The target is a putative esterase from bacteria, and the sequence used here may be just one domain of it. Its site consists largely of loops, with helices alongside, and mixes charged and hydrophobic side chains. The binder is a 67-residue minibinder.

Target sequence: MTKRIIFIPGNSGGSPRDNWFPSVKKELEGFGLNVIAEEFPDNDLARASFWIPFLLNELQADENTLLVGHSSGAIAAMRFAEKYPLLGSVLVGAYYTDLNMEKEKLSGYFDSPWNWNNIRNNQQWITLFASQDDPWISIDEPRFIHKQLNCEYHEYTNQGHFGGDYEKLTFPELSLAIRRNLGMAL

Starting binder: MSSDEDYEDAIYVARGPGYDDDDEWAEKLEKKLARIAKMAARNGLDSITVIVKDGDDVYEYELEIEN

Predicted starting complex, target first:
Amino acid sequence: MTKRIIFIPGNSGGSPRDNWFPSVKKELEGFGLNVIAEEFPDNDLARASFWIPFLLNELQADENTLLVGHSSGAIAAMRFAEKYPLLGSVLVGAYYTDLNMEKEKLSGYFDSPWNWNNIRNNQQWITLFASQDDPWISIDEPRFIHKQLNCEYHEYTNQGHFGGDYEKLTFPELSLAIRRNLGMAL
Amino acid sequence: MSSDEDYEDAIYVARGPGYDDDDEWAEKLEKKLARIAKMAARNGLDSITVIVKDGDDVYEYELEIEN
């Protein structure tokens, strides 16, 4: 069975060409991994009504799929895992509230309570990356997510939003986390 | 956005920082629109509106779906 890695960008023009996605893609492909770096519809708003069916039906994410989500993409990954099986997910700059922001309130991801048990039980592992100095997301958000998911958690002091607030062109720690969780040589 | 009326039944696409080259963006946008049209057809739509933001410029596309 071939494992597949799907990149999920953020809202406001997010693309798999952003920040560290190309560098991570090149690195993972160098180890023989299959990376799906497709453009998402509705990438200004990143609405759940478009992104969840896109992941399920167009990209056919399943129990052999690893989702790597940045910002809104991390939220889409969590909502997907709430309903559907995955191999695992990597969540970068994740949050679980609408941050009292209109675009987030309109996204559809925050219209119902989170079933953290489902998210945890529908995949084999979760890796969460967060930074205390994220200009948009309080560190309390990913700390709460970590508490709920009891997942692998990496907290930084100086990585901001991991891109978007600045240009972050590489993320070797993310590639390493994936390889470690897949049981690959380091 | 302060109301649902500001987000009509359209798909909203924005050009992000990863597309500095206008020719590359134009090629990618054409592919995005084609994929959106295919998805709209799968859902039984005769047409779909796509709003595209490119910096300060906003474009509206009405995609007619051939069934």

All structures and binding outcomes here come from computation, not from measurement. At the start, the binder's first strand runs along target residues D42 to D44, while its first helix faces target E38, E39, F54 and E58. Mutations are always in the binder, and each variant is made from, and compared with, the running best.

What happens with I11T, in the first strand?

Result: Predicted binding is greatly reduced. Binder I11 rests against target D42 and F50, whereas with threonine the binder has no reliable placement. A polar hydroxyl probably suits the phenylalanine ring less well than a hydrocarbon side chain does.

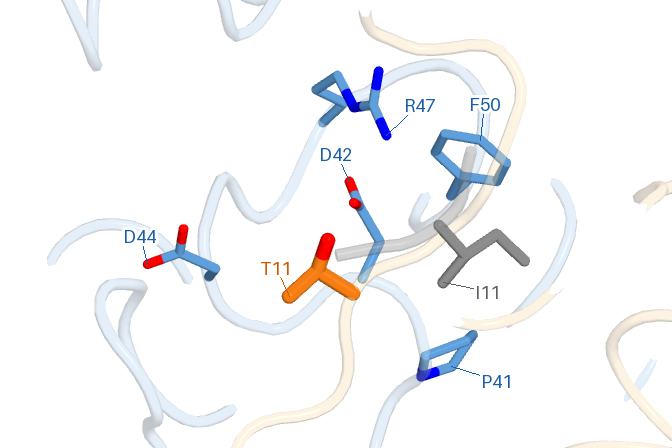
I11T near target D42, R47 and F50, with the old side chain gray, the new one orange and target residues blue. In every panel, a dashed line is a polar contact in that particular model; the text follows the consensus of the predictions, so the two can differ.

How does the binder fare with D4Y, in the opening loop, plus I11V, in the first strand?

Result: Predicted binding is improved, and this variant becomes the running best. Valine keeps isoleucine's contacts with target D42 and F50. It has roughly threonine's shape, which suggests that polarity was the earlier problem. Neither residue at position 4 touches the target consistently, so the contacts do not explain the gain, and neither mutation can be credited alone.

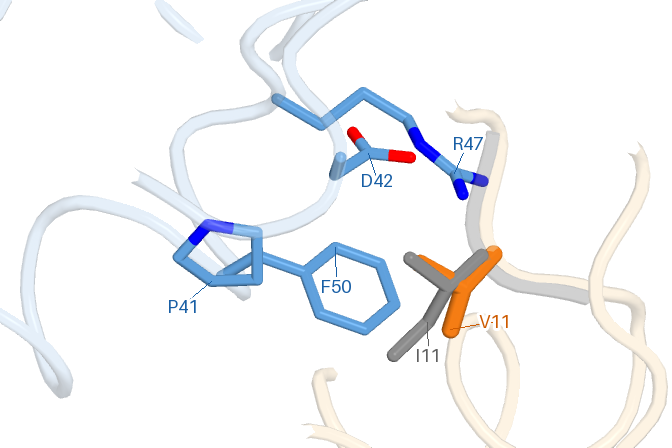
I11V beside target P41, D42, R47 and F50.

What does Y12H do in the first strand?

Result: It is predicted to weaken binding sharply. The backbone of binder Y12 hydrogen-bonds to target D42, N43 and D44, and the residue lies against target L45 and R47. With histidine, no dependable pose emerges. Histidine has the same backbone, so the larger tyrosine ring may help hold the strand in place.

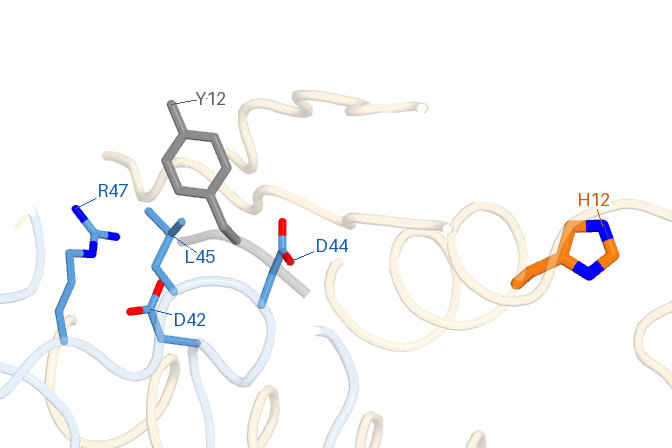
Y12H overlaid on the earlier pose, with target D42, D44, L45 and R47.

And K38R, in the first helix?

Result: Predicted binding is stronger, so R38 joins the running best. The lysine has no lasting target contact, but arginine forms a salt bridge with target E58, plausibly because its broad charged tip reaches the carboxylate more easily. Binder E24 also gains packing against target R17.

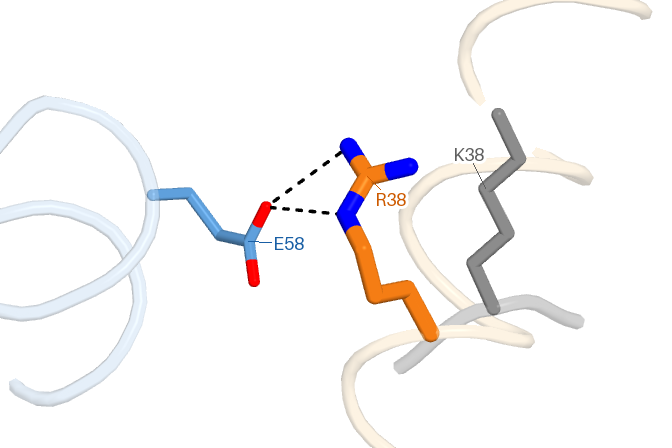
K38R with target E58.

What does Y12H do now that R38 is present?

Result: Predicted binding is again far weaker. The binder cannot be placed with confidence, so the added salt bridge apparently cannot make up for losing tyrosine's fit against target L45 and R47.

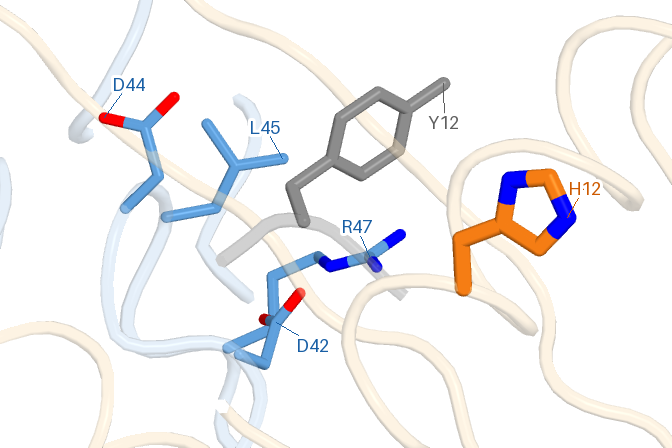
Y12H superimposed on the earlier pose, near target D42, D44, L45 and R47.

What if Y12H comes with Y19F, in the loop after the first strand?

Result: The pair is expected to hurt. Binder H12 keeps the backbone hydrogen bonds and the contact with target L45, but loses target R47. Binder F19 still lies against target R17 and E39, without tyrosine's hydrogen bond to E39. The contacts do not explain why a pose survives here when it does not with Y12H alone.

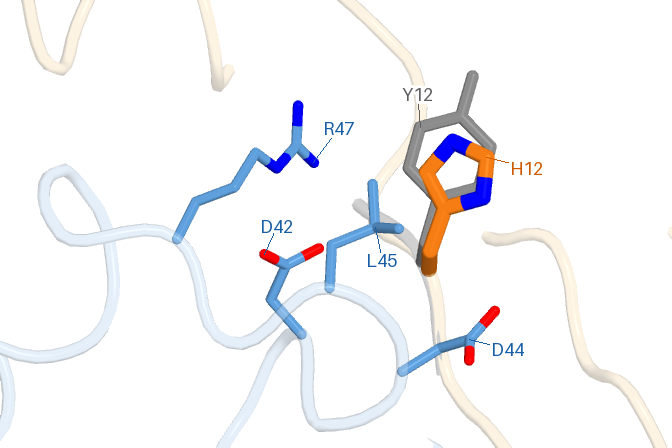
Y12H among target D42, D44, L45 and R47.

How do V11H, in the first strand, and K32Q, in the first helix, fare together?

Result: Predicted binding is much reduced, with no trustworthy pose. Histidine puts a polar ring where valine meets target D42 and F50. Glutamine removes the charge of binder K32, which forms a salt bridge with target E39 and hydrogen-bonds to the backbone of target F40. Either mutation could be responsible.

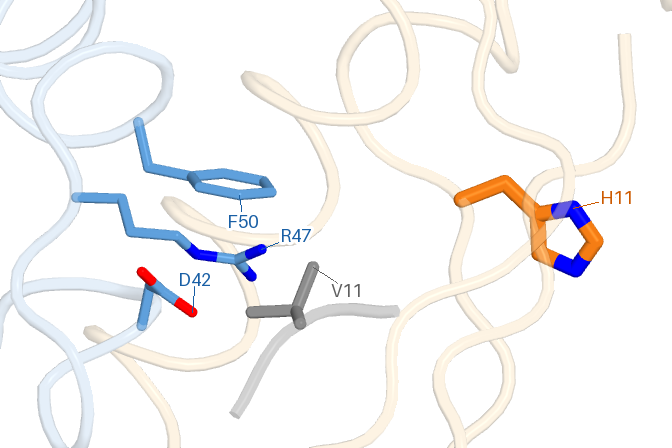
V11H overlaid on the earlier pose, with target D42, R47 and F50.

What does the loop mutation Y19F do by itself?

Result: It is predicted to weaken binding. The ring stays against target R17 and E39, but the hydrogen bond to E39 disappears. Since the two side chains differ only by a hydroxyl, that bond is the likely reason to prefer tyrosine.

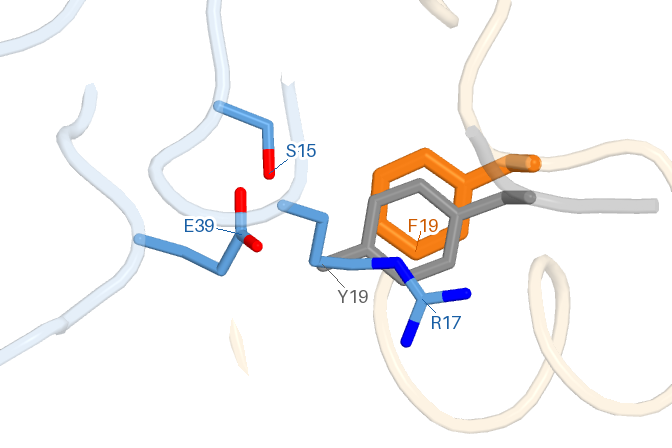
Y19F near target S15, R17 and E39.

What about K32R, in the first helix?

Result: Predicted binding is essentially unchanged, and the running best keeps lysine. Arginine preserves the salt bridge with target E39 and trades the hydrogen bond to the target F40 backbone for one to target N43. Elsewhere, binder Y4 gains contact with target L106, while binder E24 loses its packing on target R17. Either positive side chain seems to serve.

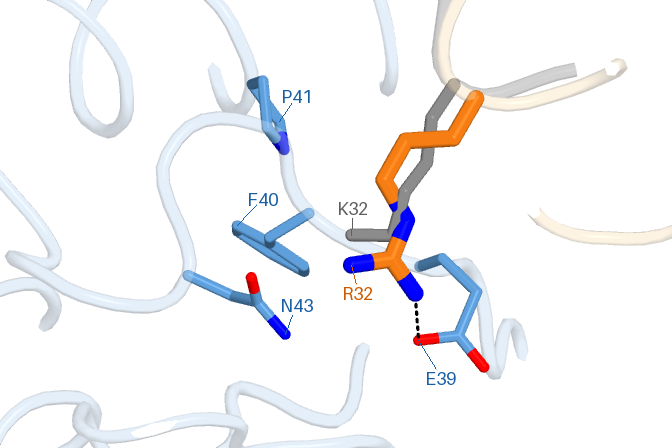
K32R with target E39, F40, P41 and N43.

What follows from S3D, in the opening loop, plus Y12V, in the first strand?

Result: This variant is far inferior by the score, and its placement is uncertain. In the running best, binder S3 touches target S49. Valine lacks the ring that lies on target L45 and R47, a loss consistent with the histidine results, although the new charge at position 3 may contribute.

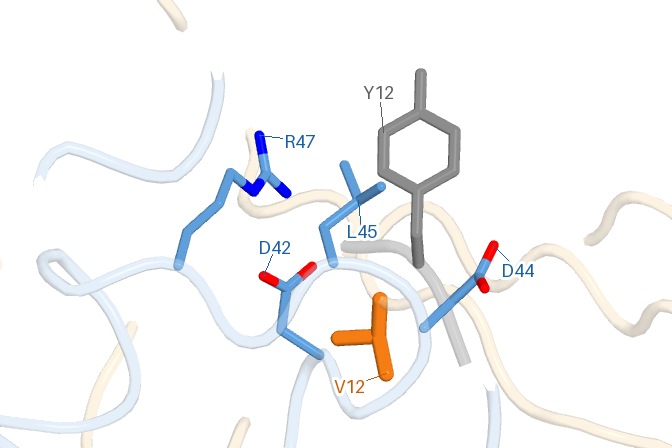
Y12V superimposed on the earlier pose, near target D42, D44, L45 and R47.

How does the binder respond to A14E, in the first strand, with E24A, in the first helix?

Result: Predicted binding is much weaker. Binder E14 keeps the backbone hydrogen bond to target N43, reaches target S12 and G13, and hydrogen-bonds to the G13 backbone, but it brings a negative charge close to target D44. Binder A24 gives up the salt bridge with target R17 and only grazes it. Repulsion, the lost bridge or both may outweigh the new contacts, which include binder Y4 against target L106.

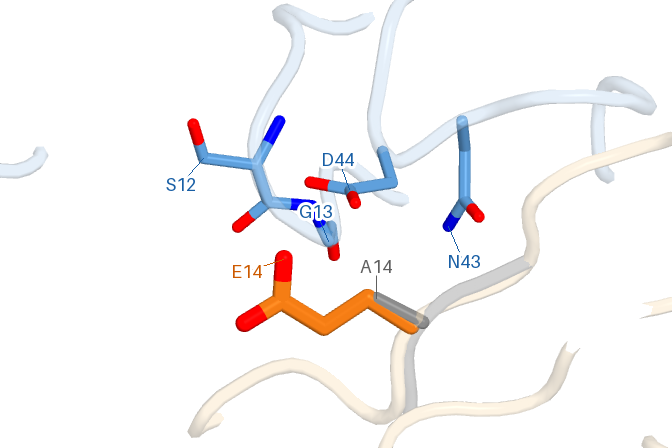
A14E beside target S12, G13, N43 and D44.

What happens with V13A, in the first strand, and K28Y, in the first helix?

Result: They are expected to hurt considerably, and the binder adopts a different pose. Binder V13 only brushes target D42 to D44, and alanine makes no regular contact. Position 28 leaves target E39, with tyrosine instead lying against target R17 and hydrogen-bonding to its backbone and to target D18. New hydrogen bonds may be worth little if they come with a poorer overall fit.

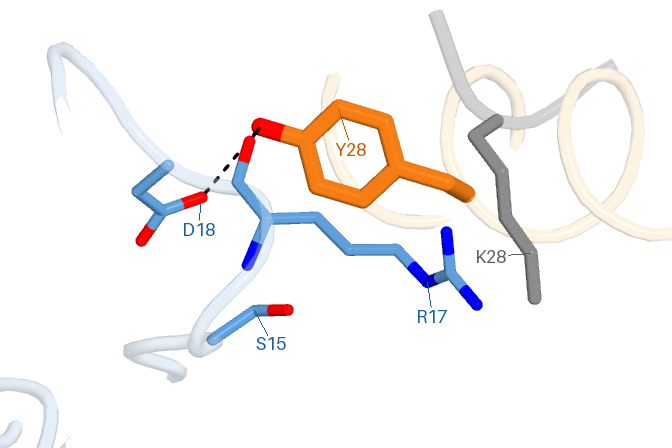
K28Y with target S15, R17 and D18, the old binder overlaid on the new pose.

What about E24D and R42Y, both in the first helix?

Result: Predicted binding is sharply reduced, and no convincing pose is found. Binder E24 pairs with target R17, while binder R42 touches target N57 and pairs with target E58. Aspartate shortens the reach of one salt bridge and tyrosine cannot form the other, but their effects cannot be separated.

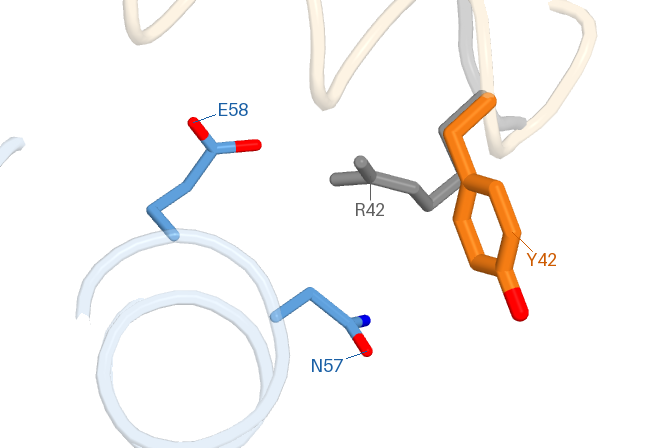
R42Y overlaid on the earlier pose, with target N57 and E58.

How does Y12W fare in the first strand?

Result: Predicted binding is far weaker. The pose shifts, and tryptophan lies against target E39 without the backbone bonds to target D42 to D44. Binder V11 loses target D42 and F50, binder A10 moves onto F50, and binder D9 takes over A10's backbone bond to target R47. The strand appears to slip out of register, perhaps because the double ring does not fit tyrosine's place.

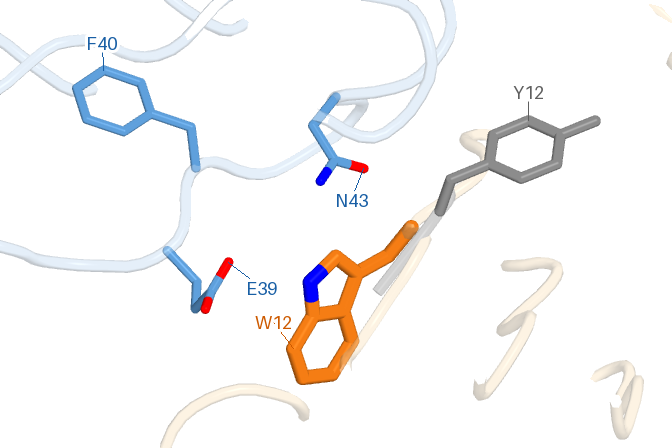
Y12W with target E39, F40 and N43, the old binder overlaid on the new pose.

What does D6Y do in the opening loop?

Result: It is expected to hurt. Both residues touch target S49 and F50, but only aspartate hydrogen-bonds to S49. The added ring apparently does not repay that loss.

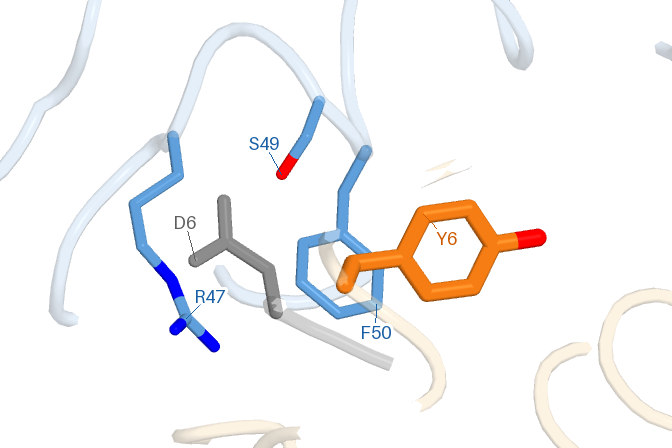
D6Y near target R47, S49 and F50.

And A10D, in the loop just before the first strand?

Result: Predicted binding is reduced. The backbone hydrogen bond to target R47 remains, but aspartate forms no salt bridge with that arginine, and binder E24 loses its packing on target R17. The local contacts offer no clear explanation.

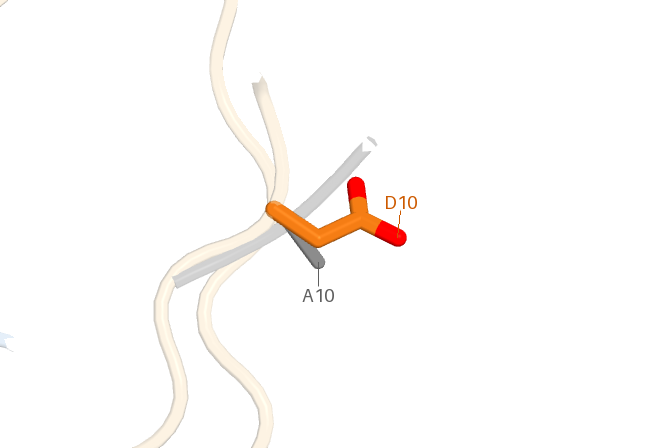
A close-up of A10D, with no target residue near enough to be drawn.

What comes of G18A, in the loop after the first strand, with K28Q, in the first helix?

Result: The pair is predicted to strengthen binding and is carried into the running best. Alanine rests against target R17, which glycine scarcely reaches, and glutamine keeps lysine's contact with target E39. Binder Y4 now hydrogen-bonds to target D44 and lies against target K103 and L106, while binder E24 loses its packing on R17. The added methyl may help, but neither mutation is tested alone.

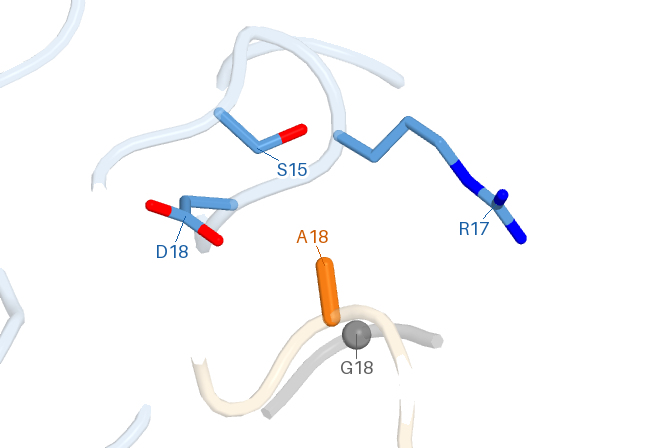
G18A beside target S15, R17 and D18.

What happens with G16A, in the loop after the first strand, and K32E, in the first helix?

Result: Predicted binding is greatly reduced, leaving no reliable pose. Binder G16 makes only a faint contact with target G13, though its flexibility could matter to the loop. At position 32, glutamate replaces the positive partner of target E39 with a like charge. Repulsion would fit the earlier results there, but G16A may share the responsibility.

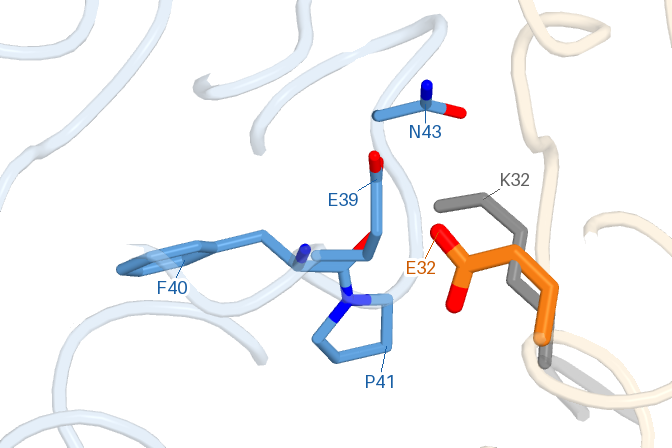
K32E superimposed on the earlier pose, near target E39, F40, P41 and N43.

The overall best design carries D4Y, I11V, G18A, K28Q and K38R. Its predicted binding is far stronger than that of the start, and its interface is modelled with confidence.

Final binder: MSSYEDYEDAVYVARGPAYDDDDEWAEQLEKKLARIARMAARNGLDSITVIVKDGDDVYEYELEIEN

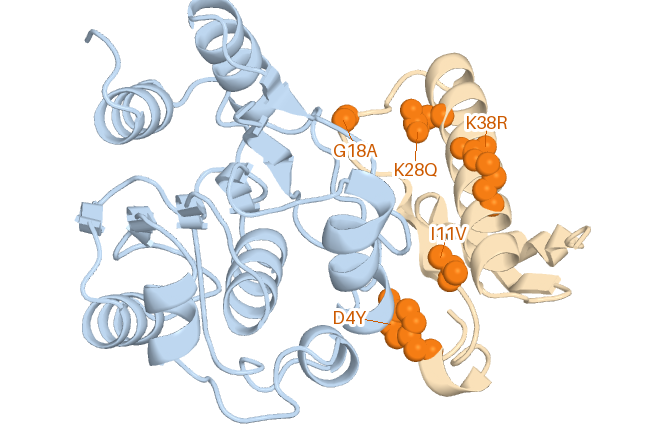
The whole final complex, with the target pale blue, the binder pale orange and side chains that differ from the start as orange spheres.

The predictions favor a binder strand whose backbone pairs with target D42 to D44. Along it, they favor valine or isoleucine at position 11 against target F50, and tyrosine at 12 against target L45 and R47, where histidine and tryptophan both fare poorly. Small A14 sits beside target D44, which also meets binder Y4 and K53.

Around target R17, the favored design offers A18, an acidic E24 and Y19, whose hydroxyl bonds to target E39. Its helix answers the target's acids with positive charges: lysine or arginine at 32 for E39, R35 for E38 and R42 for E58, with binder M39 covering target P41 and F54. Arginine is also favored at 38, although its salt bridge is not among the final contacts.

The predictions argue against polar side chains at 11, replacing either Y12 or Y19, and the mutations D6Y and A10D. On the less certain evidence of paired mutations, they also disfavor acids facing target D44 or E39, and disturbing the salt bridges to target R17 and E58.